The target is a PemK/MazF family toxin from a type II toxin-antitoxin system in Chloroflexota, and the sequence used here may be just one domain of it. The site is mostly loops with some adjoining strand, and it offers both hydrophobic side chains and a cluster of arginines.

Target sequence: MVSLVARHSGAERLTMVGDIVILPFPYADSADAKPRPTVLLADVGNGRYADWIVCPVTTSKIPHLRAIPISPADLLAGSLDPDSKVRPDRLATLAESRFGNTVARLTDAKLAEILAAVRSQF

Starting design, a 76-residue minibinder with three helices: MSREEAQRKIDEVKDYLERAAAAIETDPEEFREYLLKAARVMDENGLRFTDVDDDLSEEEADDYEAYIQELIAEAQ

Structure prediction before any mutation:
């Protein structure tokens, strides 16, 4: 795995909240779900395994009221398709062992916006 | 329906979706109206979201279809 941000001094931290990672996000089918960019929202592991609450990024042109666009200004590092939108209403918990490459990292401001949208659904 | 007629209906759906996208941040009623118009054209012509968006998986299409039903229920 290649970190897109400078490593935390004195720590071996390759995966952080706000990273966008390629992983097989399970919309409906748990077998061989299509890999897609996915935002890491929370580390919910318990010391025995690393599990993360995540939400997907889509490039679908079909508008959705709950989708939040991601522009290049929203990225601290890396890049995404210019049509990228996050779906904070589609949450999953996935093991870090399922993660592929980190392709981008959100700014703190965009991450906060996404987390606020997640919280507003409860 | 001919292939040419189907393509014209798909183009009509895409136009409604573009209008909905343009309204999404500023006019919630207009967003809803255009999105539902797109859905009506699709239903009347046996079209699916996978016919309209080449990058959409079947699972994503099911997700959008559920979203459309949510919007219909809210309008009632």
């Amino acid at each position: 795995m290649v970190s897109l941000v400078a490593r935390h001094s004195g720590a071996e931290r390759l995966t952080m909240v706000g990273d966008i990672v390629i992983l097989p996000f399970p919309y409906a089918d748990s077998a061989d779900a299509k890999p897609r960019p996915t935002v890491l929202l929370a580390d919910v592991g318990n010391g025995r395994y690393a599990d993360w609450i995540v939400c997907p990024v889509t490039t679908s042109k079909i508008p959705h009221l709950r989708a939040i666009p991601i522009s290049p200004a929203d990225l601290l590092a890396g890049s995404l398709d210019p049509d990228s939108k996050v779906r904070p209403d589609r949450l999953a918990t996935l093991a870090e062992s399922r993660f592929g490459n980190t392709v981008a990292r959100l700014t703190d401001a965009k991450l906060a916006e996404i987390l606020a949208a997640v919280r507003s659904q409860f | 329906m001919s292939r040419e007629e189907a393509q014209r209906k798909i183009d009509e759906v895409k136009d409604y979706l573009e209008r909905a996208a343009a309204a999404i941040e500023t006019d919630p009623e207009e967003f809803r109206e255009y999105l539902l118009k797109a859905a009506r054209v699709m239903d009347e012509n046996g079209l699916r979201f996978t016919d309209v968006d080449d990058d959409l998986s079947e699972e994503e299409a099911d997700d959008y279809e559920a979203y459309i039903q949510e919007l219909i229920a809210e309008a009632q």

All the structures and binding effects below come purely from computation, with nothing measured.

At the start, the binder's first two helices gather around the target loop running from Ile62 to Leu65. Its third helix also touches that loop and forms salt bridges with the target's Arg36, Arg66, Arg87 and Arg90. Each design makes one or two swaps in the best binder so far, which I'll call the template, and is judged against it.

Carrying p.Asp53Tyr and p.Tyr64Thr, the binder is predicted to bind the target less readily. In the template, loop residue Asp53 hydrogen-bonds to the target's Ser60 and the backbone of its Lys61, while Tyr64 in helix 3 rests against the target's Ile62 and His64. Tyrosine is a bulky substitute for a short carboxylate, and threonine has little of a ring's reach, so either could be responsible. The design has no reliable pose from which to read new contacts.

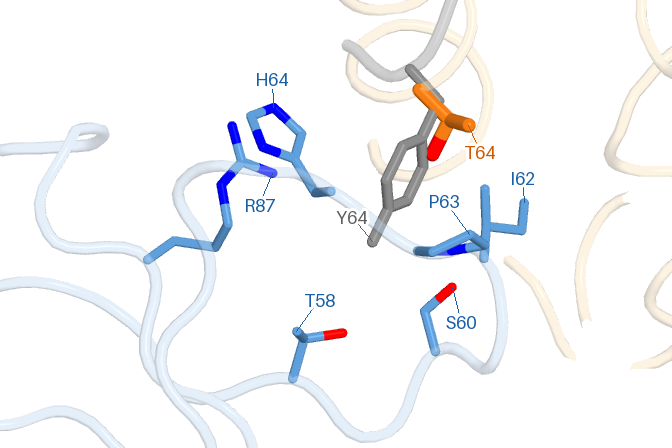
The p.Tyr64Thr swap overlaid on the template's pose near target Ile62 and His64, with the old side chain gray, the new one orange and target residues blue. These views use one predicted model apiece and draw its polar contacts as dashes; the discussion ignores those that don't recur across predictions.

Taken together, p.Leu56Phe and p.Glu70His appear to strongly disfavor binding in the model. The binder's Leu56, in the same loop as Asp53, only grazes the target's Ser60 and Ile62. Its Glu70, in helix 3, forms a salt bridge with the target's Arg66, which histidine cannot do. That is a plausible cost, but the placement of this design is uncertain and the larger ring at 56 may also matter.

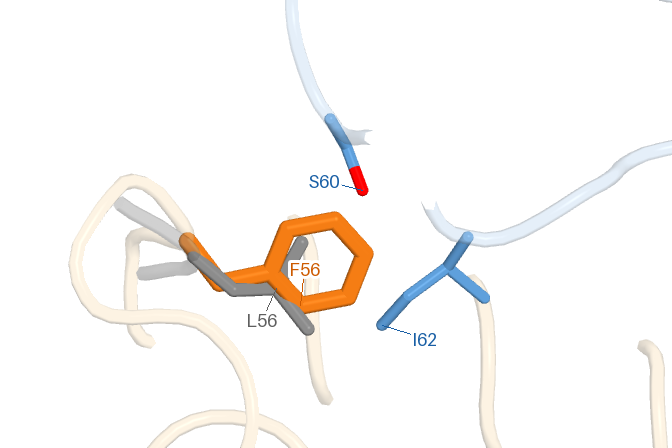
The p.Leu56Phe swap beside target Ser60 and Ile62.

When p.Glu60Lys and p.Tyr67Trp are introduced, the predicted complex is much weaker, with no dependable binding mode. Both sit in helix 3. Glu60 touches the target's Tyr27 and pairs with its Arg36, so lysine would replace attraction with repulsion. Tyr67 lies against the target's His64 and Arg66 and hydrogen-bonds to the backbone of its Leu65, an arrangement tryptophan may not reproduce.

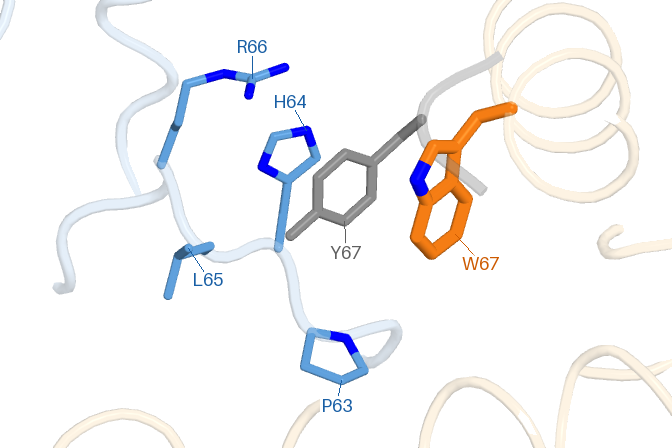
The p.Tyr67Trp swap overlaid on the template's pose near target His64, Leu65 and Arg66.

Predicted affinity after p.Tyr64Phe and p.Glu70Gln is sharply reduced. These look like mild swaps: the first keeps the ring that meets the target's Ile62 and His64, and the second keeps the shape of the side chain that meets its Arg66. They remove a hydroxyl and a charge, however, and the model no longer settles on a pose. The lost salt bridge is an obvious suspect, though the hydroxyl isn't cleared.

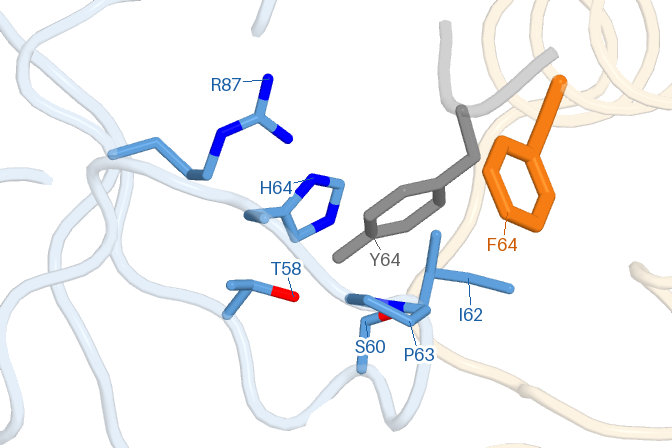
The p.Tyr64Phe swap near target Ser60, Ile62 and His64.

With p.Leu56Ala and p.Tyr64Glu, the binder is expected to bind far less readily, and its position is unresolved. Alanine trims a side chain that had little contact with the target, although it could have been supporting the binder's own loop. Glutamate puts a charge where a ring covered the target's Ile62 and His64, which is probably a poor match for the isoleucine.

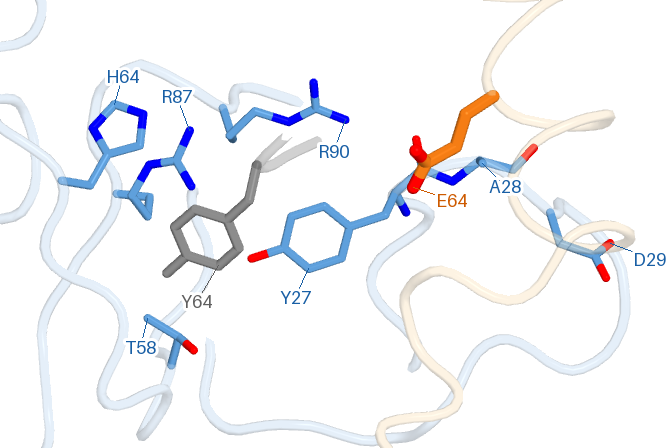
The p.Tyr64Glu swap overlaid on the template's pose, with target His64, Arg87 and Arg90.

As a pair, p.Ala21Gln and p.Leu56Trp look strongly unfavorable for predicted binding. Ala21 in helix 1 sits against the target's Pro63, where a longer polar side chain may not fit. Tryptophan adds a lot of bulk at the binder's light contact with target Ser60 and Ile62. Crowding is a reasonable guess, but there is no trustworthy pose to check it against.

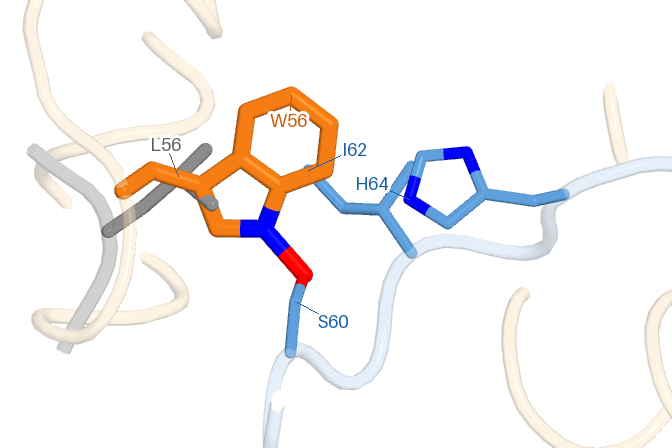
The p.Leu56Trp swap near target Ser60, Ile62 and His64.

Once p.Ala21Asp and p.Asp63Glu go in, the modelled complex is weaker and its geometry uncertain. The first swap puts a charge next to the target's nonpolar Pro63. The second lengthens Asp63 in helix 3, which bridges the target's Arg87 and Arg90 and also leans on Arg90. Keeping the charge may not be enough when one carboxylate has to reach two partners, but the two swaps can't be separated here.

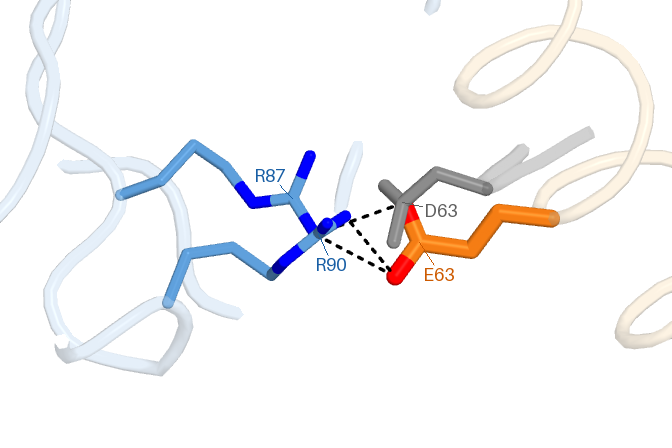
The p.Asp63Glu swap beside target Arg87 and Arg90.

Computed affinity after p.Ser57Thr and p.Glu59Leu is improved, and this design becomes the template. Ser57, at the end of the binder's loop, only brushed the target's Arg36, whereas Thr57 packs against its Asp32 and Lys34. At the start of helix 3, Glu59 lay on the target's Tyr27 and Ala28. Leu59 instead covers its Pro26 and Tyr27, a natural surface for a hydrophobic side chain, and makes a backbone hydrogen bond to its Asp32.

The neighbors respond too. The binder's Asp54 gains a backbone hydrogen bond to target Lys34, and its Asp55 gains both a backbone hydrogen bond and a salt bridge to target Arg36. Its Asp53 gives up the bond to target Lys61. My reading is that the whole loop now seats better against the target's strand.

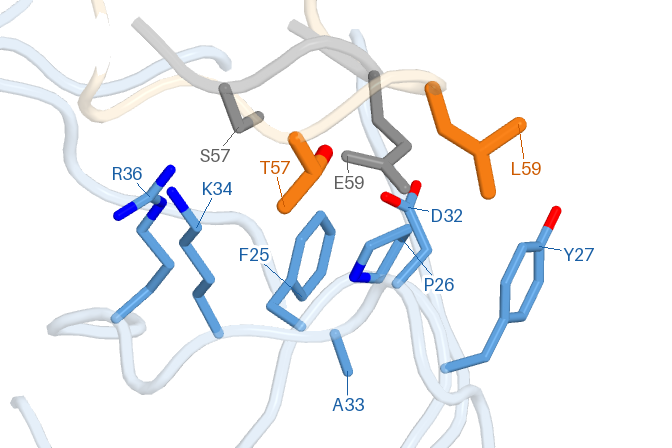
The p.Ser57Thr and p.Glu59Leu swaps with target Pro26, Tyr27, Asp32, Lys34 and Arg36.

Given p.Leu59Gly and p.Tyr67Asp, the binder is predicted to bind much less readily, without a clear pose. Glycine removes the side chain covering the target's Pro26 and Tyr27 and makes the backbone more flexible. Aspartate removes the ring that touches the target's His64, along with the hydroxyl available to bond with the backbone of its Leu65.

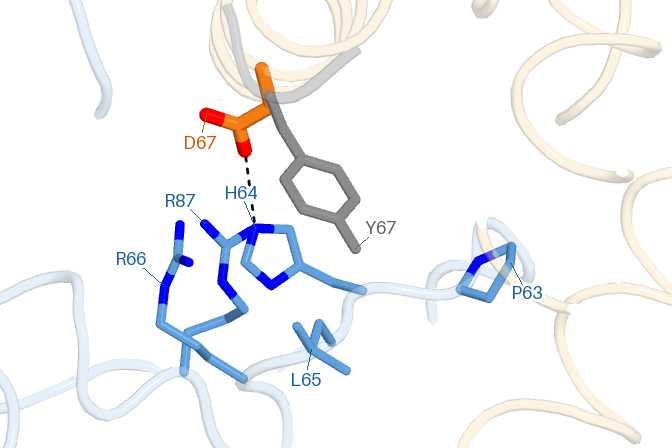
The p.Tyr67Asp swap near target His64, Leu65, Arg66 and Arg87.

Taken on its own, p.Leu59Met appears to disfavor binding in the prediction. Leucine's packing on the target's Pro26 and Tyr27 and its backbone bond to target Asp32 give way to a glancing contact with that aspartate. Methionine is hydrophobic too, so leucine's compact, branched shape is probably part of what suits this spot.

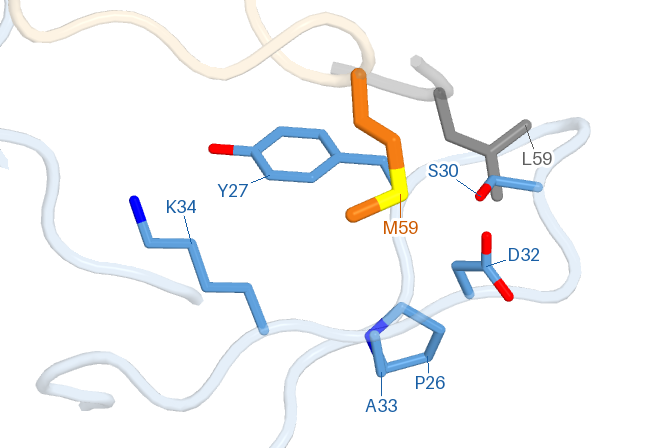
The p.Leu59Met swap near target Pro26, Tyr27 and Asp32.

When p.Thr57Ser is introduced, the computed complex is much weaker. Threonine's packing on the target's Asp32 and Lys34 disappears, and serine holds no persistent contact. The binder also loses backbone hydrogen bonds from Asp54 to target Lys34 and from Glu58 to target Asp32, and its Leu59 comes off target Pro26. Its Glu60 regains contact with target Tyr27, which evidently doesn't compensate. This reversal isolates a single methyl group, which seems to help hold the surrounding stretch in place.

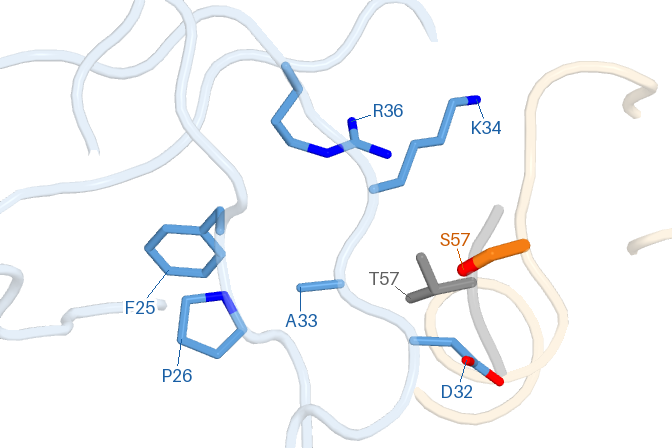
The p.Thr57Ser swap near target Pro26, Asp32, Lys34 and Arg36.

Predicted affinity after p.Tyr67Asp alone is essentially unchanged, so the template stays. Tyrosine touched the target's His64 and bonded to the backbone of its Leu65. Aspartate still touches His64, hydrogen-bonds to it and adds a salt bridge with target Arg87, but it sits close to the like-charged target Asp89. The binder's Ile24 also loses target Pro63, and its Asp54 loses the bond to target Lys34. Gains and losses apparently cancel, which points to Gly59 as the main problem in the earlier pairing.

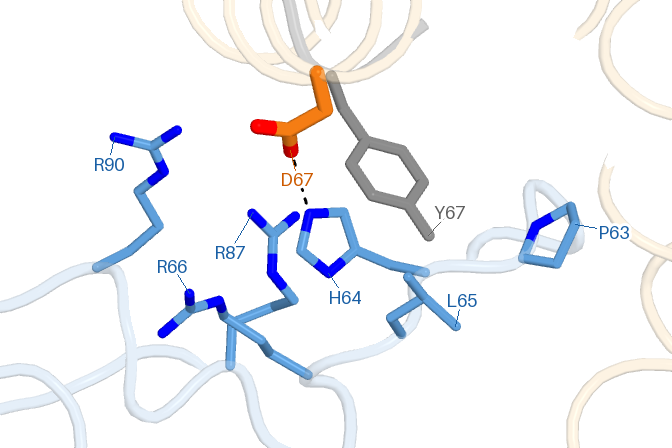
The p.Tyr67Asp swap with target His64, Leu65, Arg87 and Arg90.

Bearing p.Phe49Leu and p.Glu70Asp, the binder is expected to bind far less readily and has no convincing placement. Loop residue Phe49 rests on the target's Ile62, and leucine offers less surface. Aspartate keeps the charge at 70 but may fall short of the target's Arg66. Histidine, glutamine and aspartate at 70 have now all accompanied large predicted losses, though always with a second swap.

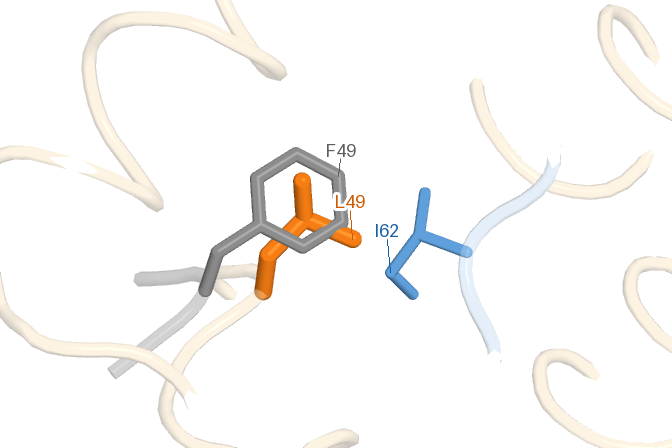
The p.Phe49Leu swap beside target Ile62.

By itself, p.Glu58Leu appears to strongly disfavor modelled binding, leaving the pose unsettled. Glu58, at the start of helix 3, hydrogen-bonds to the target's Asp32 through its backbone, which leucine could in principle do as well. The contacts therefore don't explain this one. Glutamate may help stabilize the start of the helix, where negative charge is generally favorable.

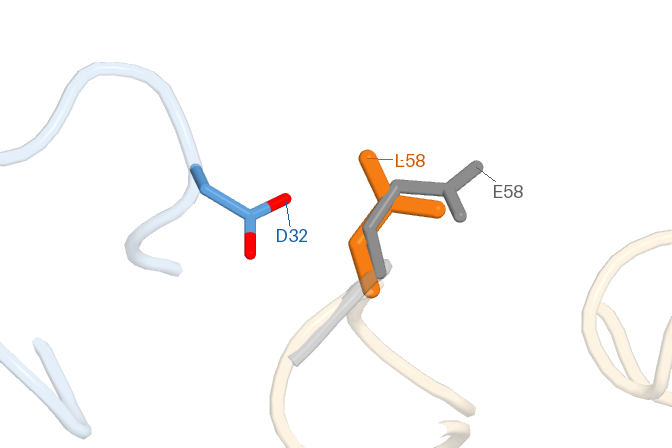
The p.Glu58Leu swap overlaid on the template's pose beside target Asp32.

With p.Leu17Phe and p.Leu71Ile introduced, the predicted complex is tighter, and both swaps go into the template. Leu17 in helix 1 was only skimming the target's Ile62 and Pro63, while the larger Phe17 packs against both. In exchange, the binder's Ala21 and Ile24 lose target Pro63, and Ile24 also loses target His64. Position 71 in helix 3 has no lasting target contact before or after. The ring is the more visible explanation, but an internal effect of Ile71 can't be excluded.

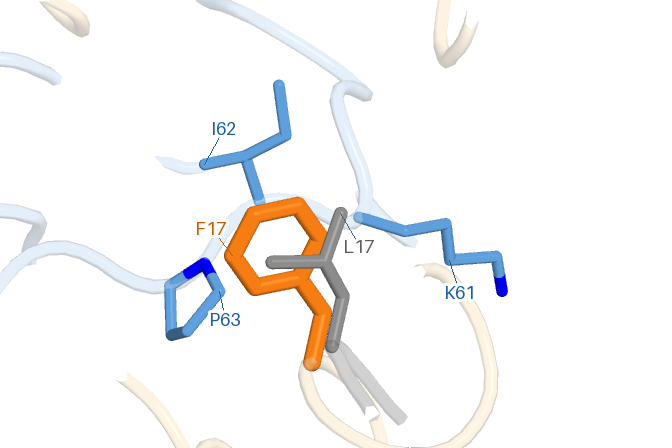
The p.Leu17Phe swap with target Lys61, Ile62 and Pro63.

Computed affinity after p.Phe17Leu and p.Glu60Lys is greatly reduced, and no firm pose emerges. One swap takes the ring back off the target's Ile62 and Pro63, and the other reverses the charge facing its Arg36. Earlier templates held a pose with Leu17, while neither design with Lys60 does, so I suspect the charge reversal more.

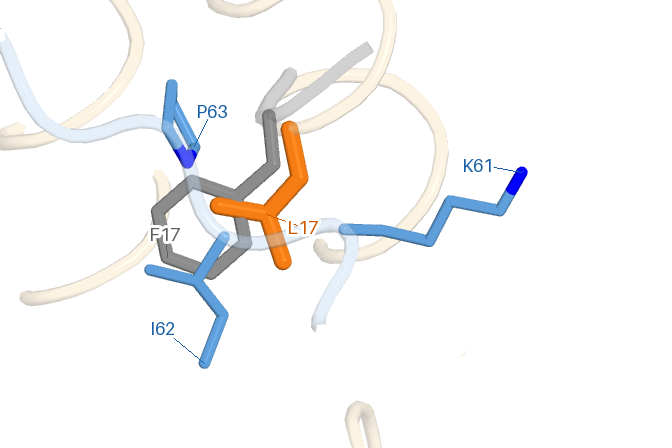
The p.Phe17Leu swap overlaid on the template's pose near target Ile62 and Pro63.

Carrying p.Ile24Phe and p.Glu58Lys, the binder is predicted to bind much less readily, in no well-defined orientation. Ile24 in helix 1 sits against the target's Leu65, where a ring may fit poorly. Glu58 touches the target's Asp32 as well as bonding to it through the backbone. Lysine might seem a better partner for an aspartate, but like leucine it removes the negative charge from the start of helix 3.

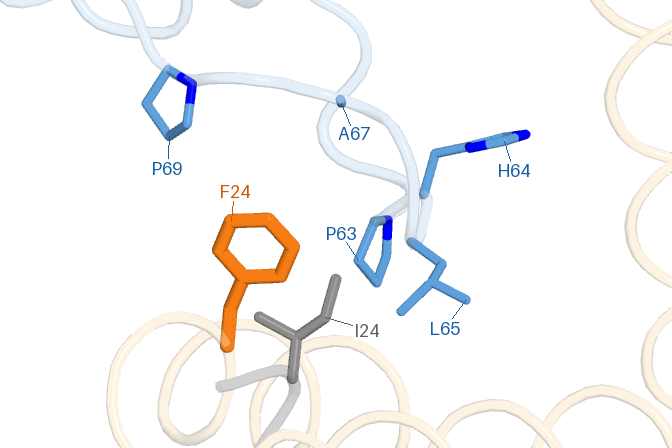
The p.Ile24Phe swap near target Pro63, His64 and Leu65.

Taken alone, p.Pro28Glu appears to favor binding in the model, and this design takes over as the template. Pro28 in helix 2 had no consistent contact with the target, whereas Glu28 packs against its Leu65. No salt bridge appears, so the benefit may come from the longer side chain's methylene groups reaching the leucine, or from freeing the backbone of proline's constraint.

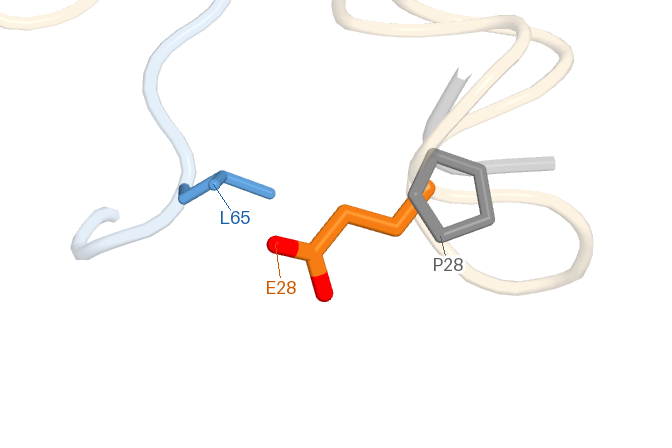
The p.Pro28Glu swap beside target Leu65.

When p.Ile24Thr and p.Tyr67Arg are introduced, the predicted complex is far weaker and the pose unreliable. Threonine offers the target's Leu65 a smaller, more polar partner than isoleucine. Arginine replaces the ring lying on the target's His64 and Arg66, and the bond to its Leu65 backbone, with a positive charge in an arginine-rich area. That would fit with aspartate being tolerated at 67, though either swap could account for the drop.

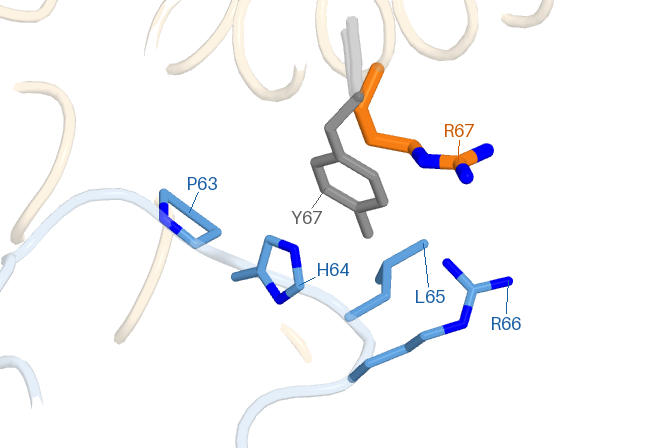
The p.Tyr67Arg swap near target His64, Leu65 and Arg66.

The best design overall carries p.Leu17Phe, p.Pro28Glu, p.Ser57Thr, p.Glu59Leu and p.Leu71Ile. It is predicted to bind far better than the starting design, and its interface is modelled with confidence.

Final sequence: MSREEAQRKIDEVKDYFERAAAAIETDEEEFREYLLKAARVMDENGLRFTDVDDDLTELEADDYEAYIQEIIAEAQ

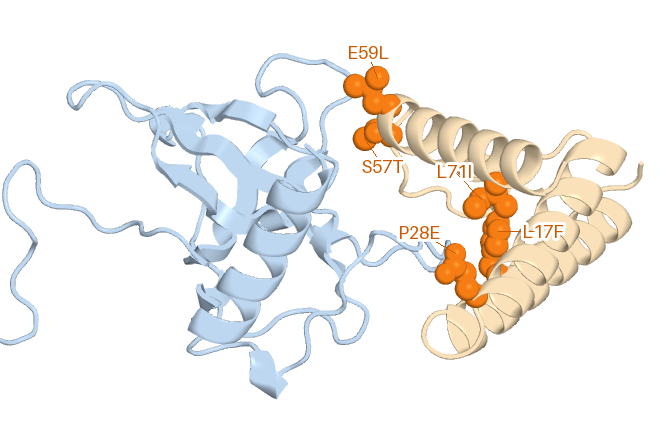
The whole final complex, with the target pale blue, the binder pale orange and the side chains that differ from the start as orange spheres.

For this target, the predictions first favor close, mostly hydrophobic cover for its Ile62 to Leu65 loop. The binder's Phe17, Phe49 and Tyr64 meet target Ile62; its Phe17, Phe31 and Leu35 meet target Pro63; and its Ile24, Glu28 and Phe31 meet target Leu65. Binder position 67, beside target His64, accepts either tyrosine or aspartate.

They also favor a well-seated junction between the binder's loop and third helix. That means threonine at 57 against target Asp32 and Lys34, glutamate at 58, and leucine at 59 on target Pro26 and Tyr27, supported by backbone hydrogen bonds. Single swaps give the clearest warnings here: avoid Ser57, Leu58 and Met59.

Finally, the favored designs meet the target's basic and polar groups with acids: binder Asp53 for target Ser60, Asp55 for Lys34 and Arg36, Glu60 for Arg36, Asp63 for Arg87 and Arg90, and Glu70 for Arg66. On the weaker evidence of paired swaps, the predictions argue against positive charge at binder positions 58, 60 and 67, against changing the length or charge of the acids at 63 and 70, and against replacing the binder's Ala21, Ile24, Leu56 or Tyr64 with the alternatives tried.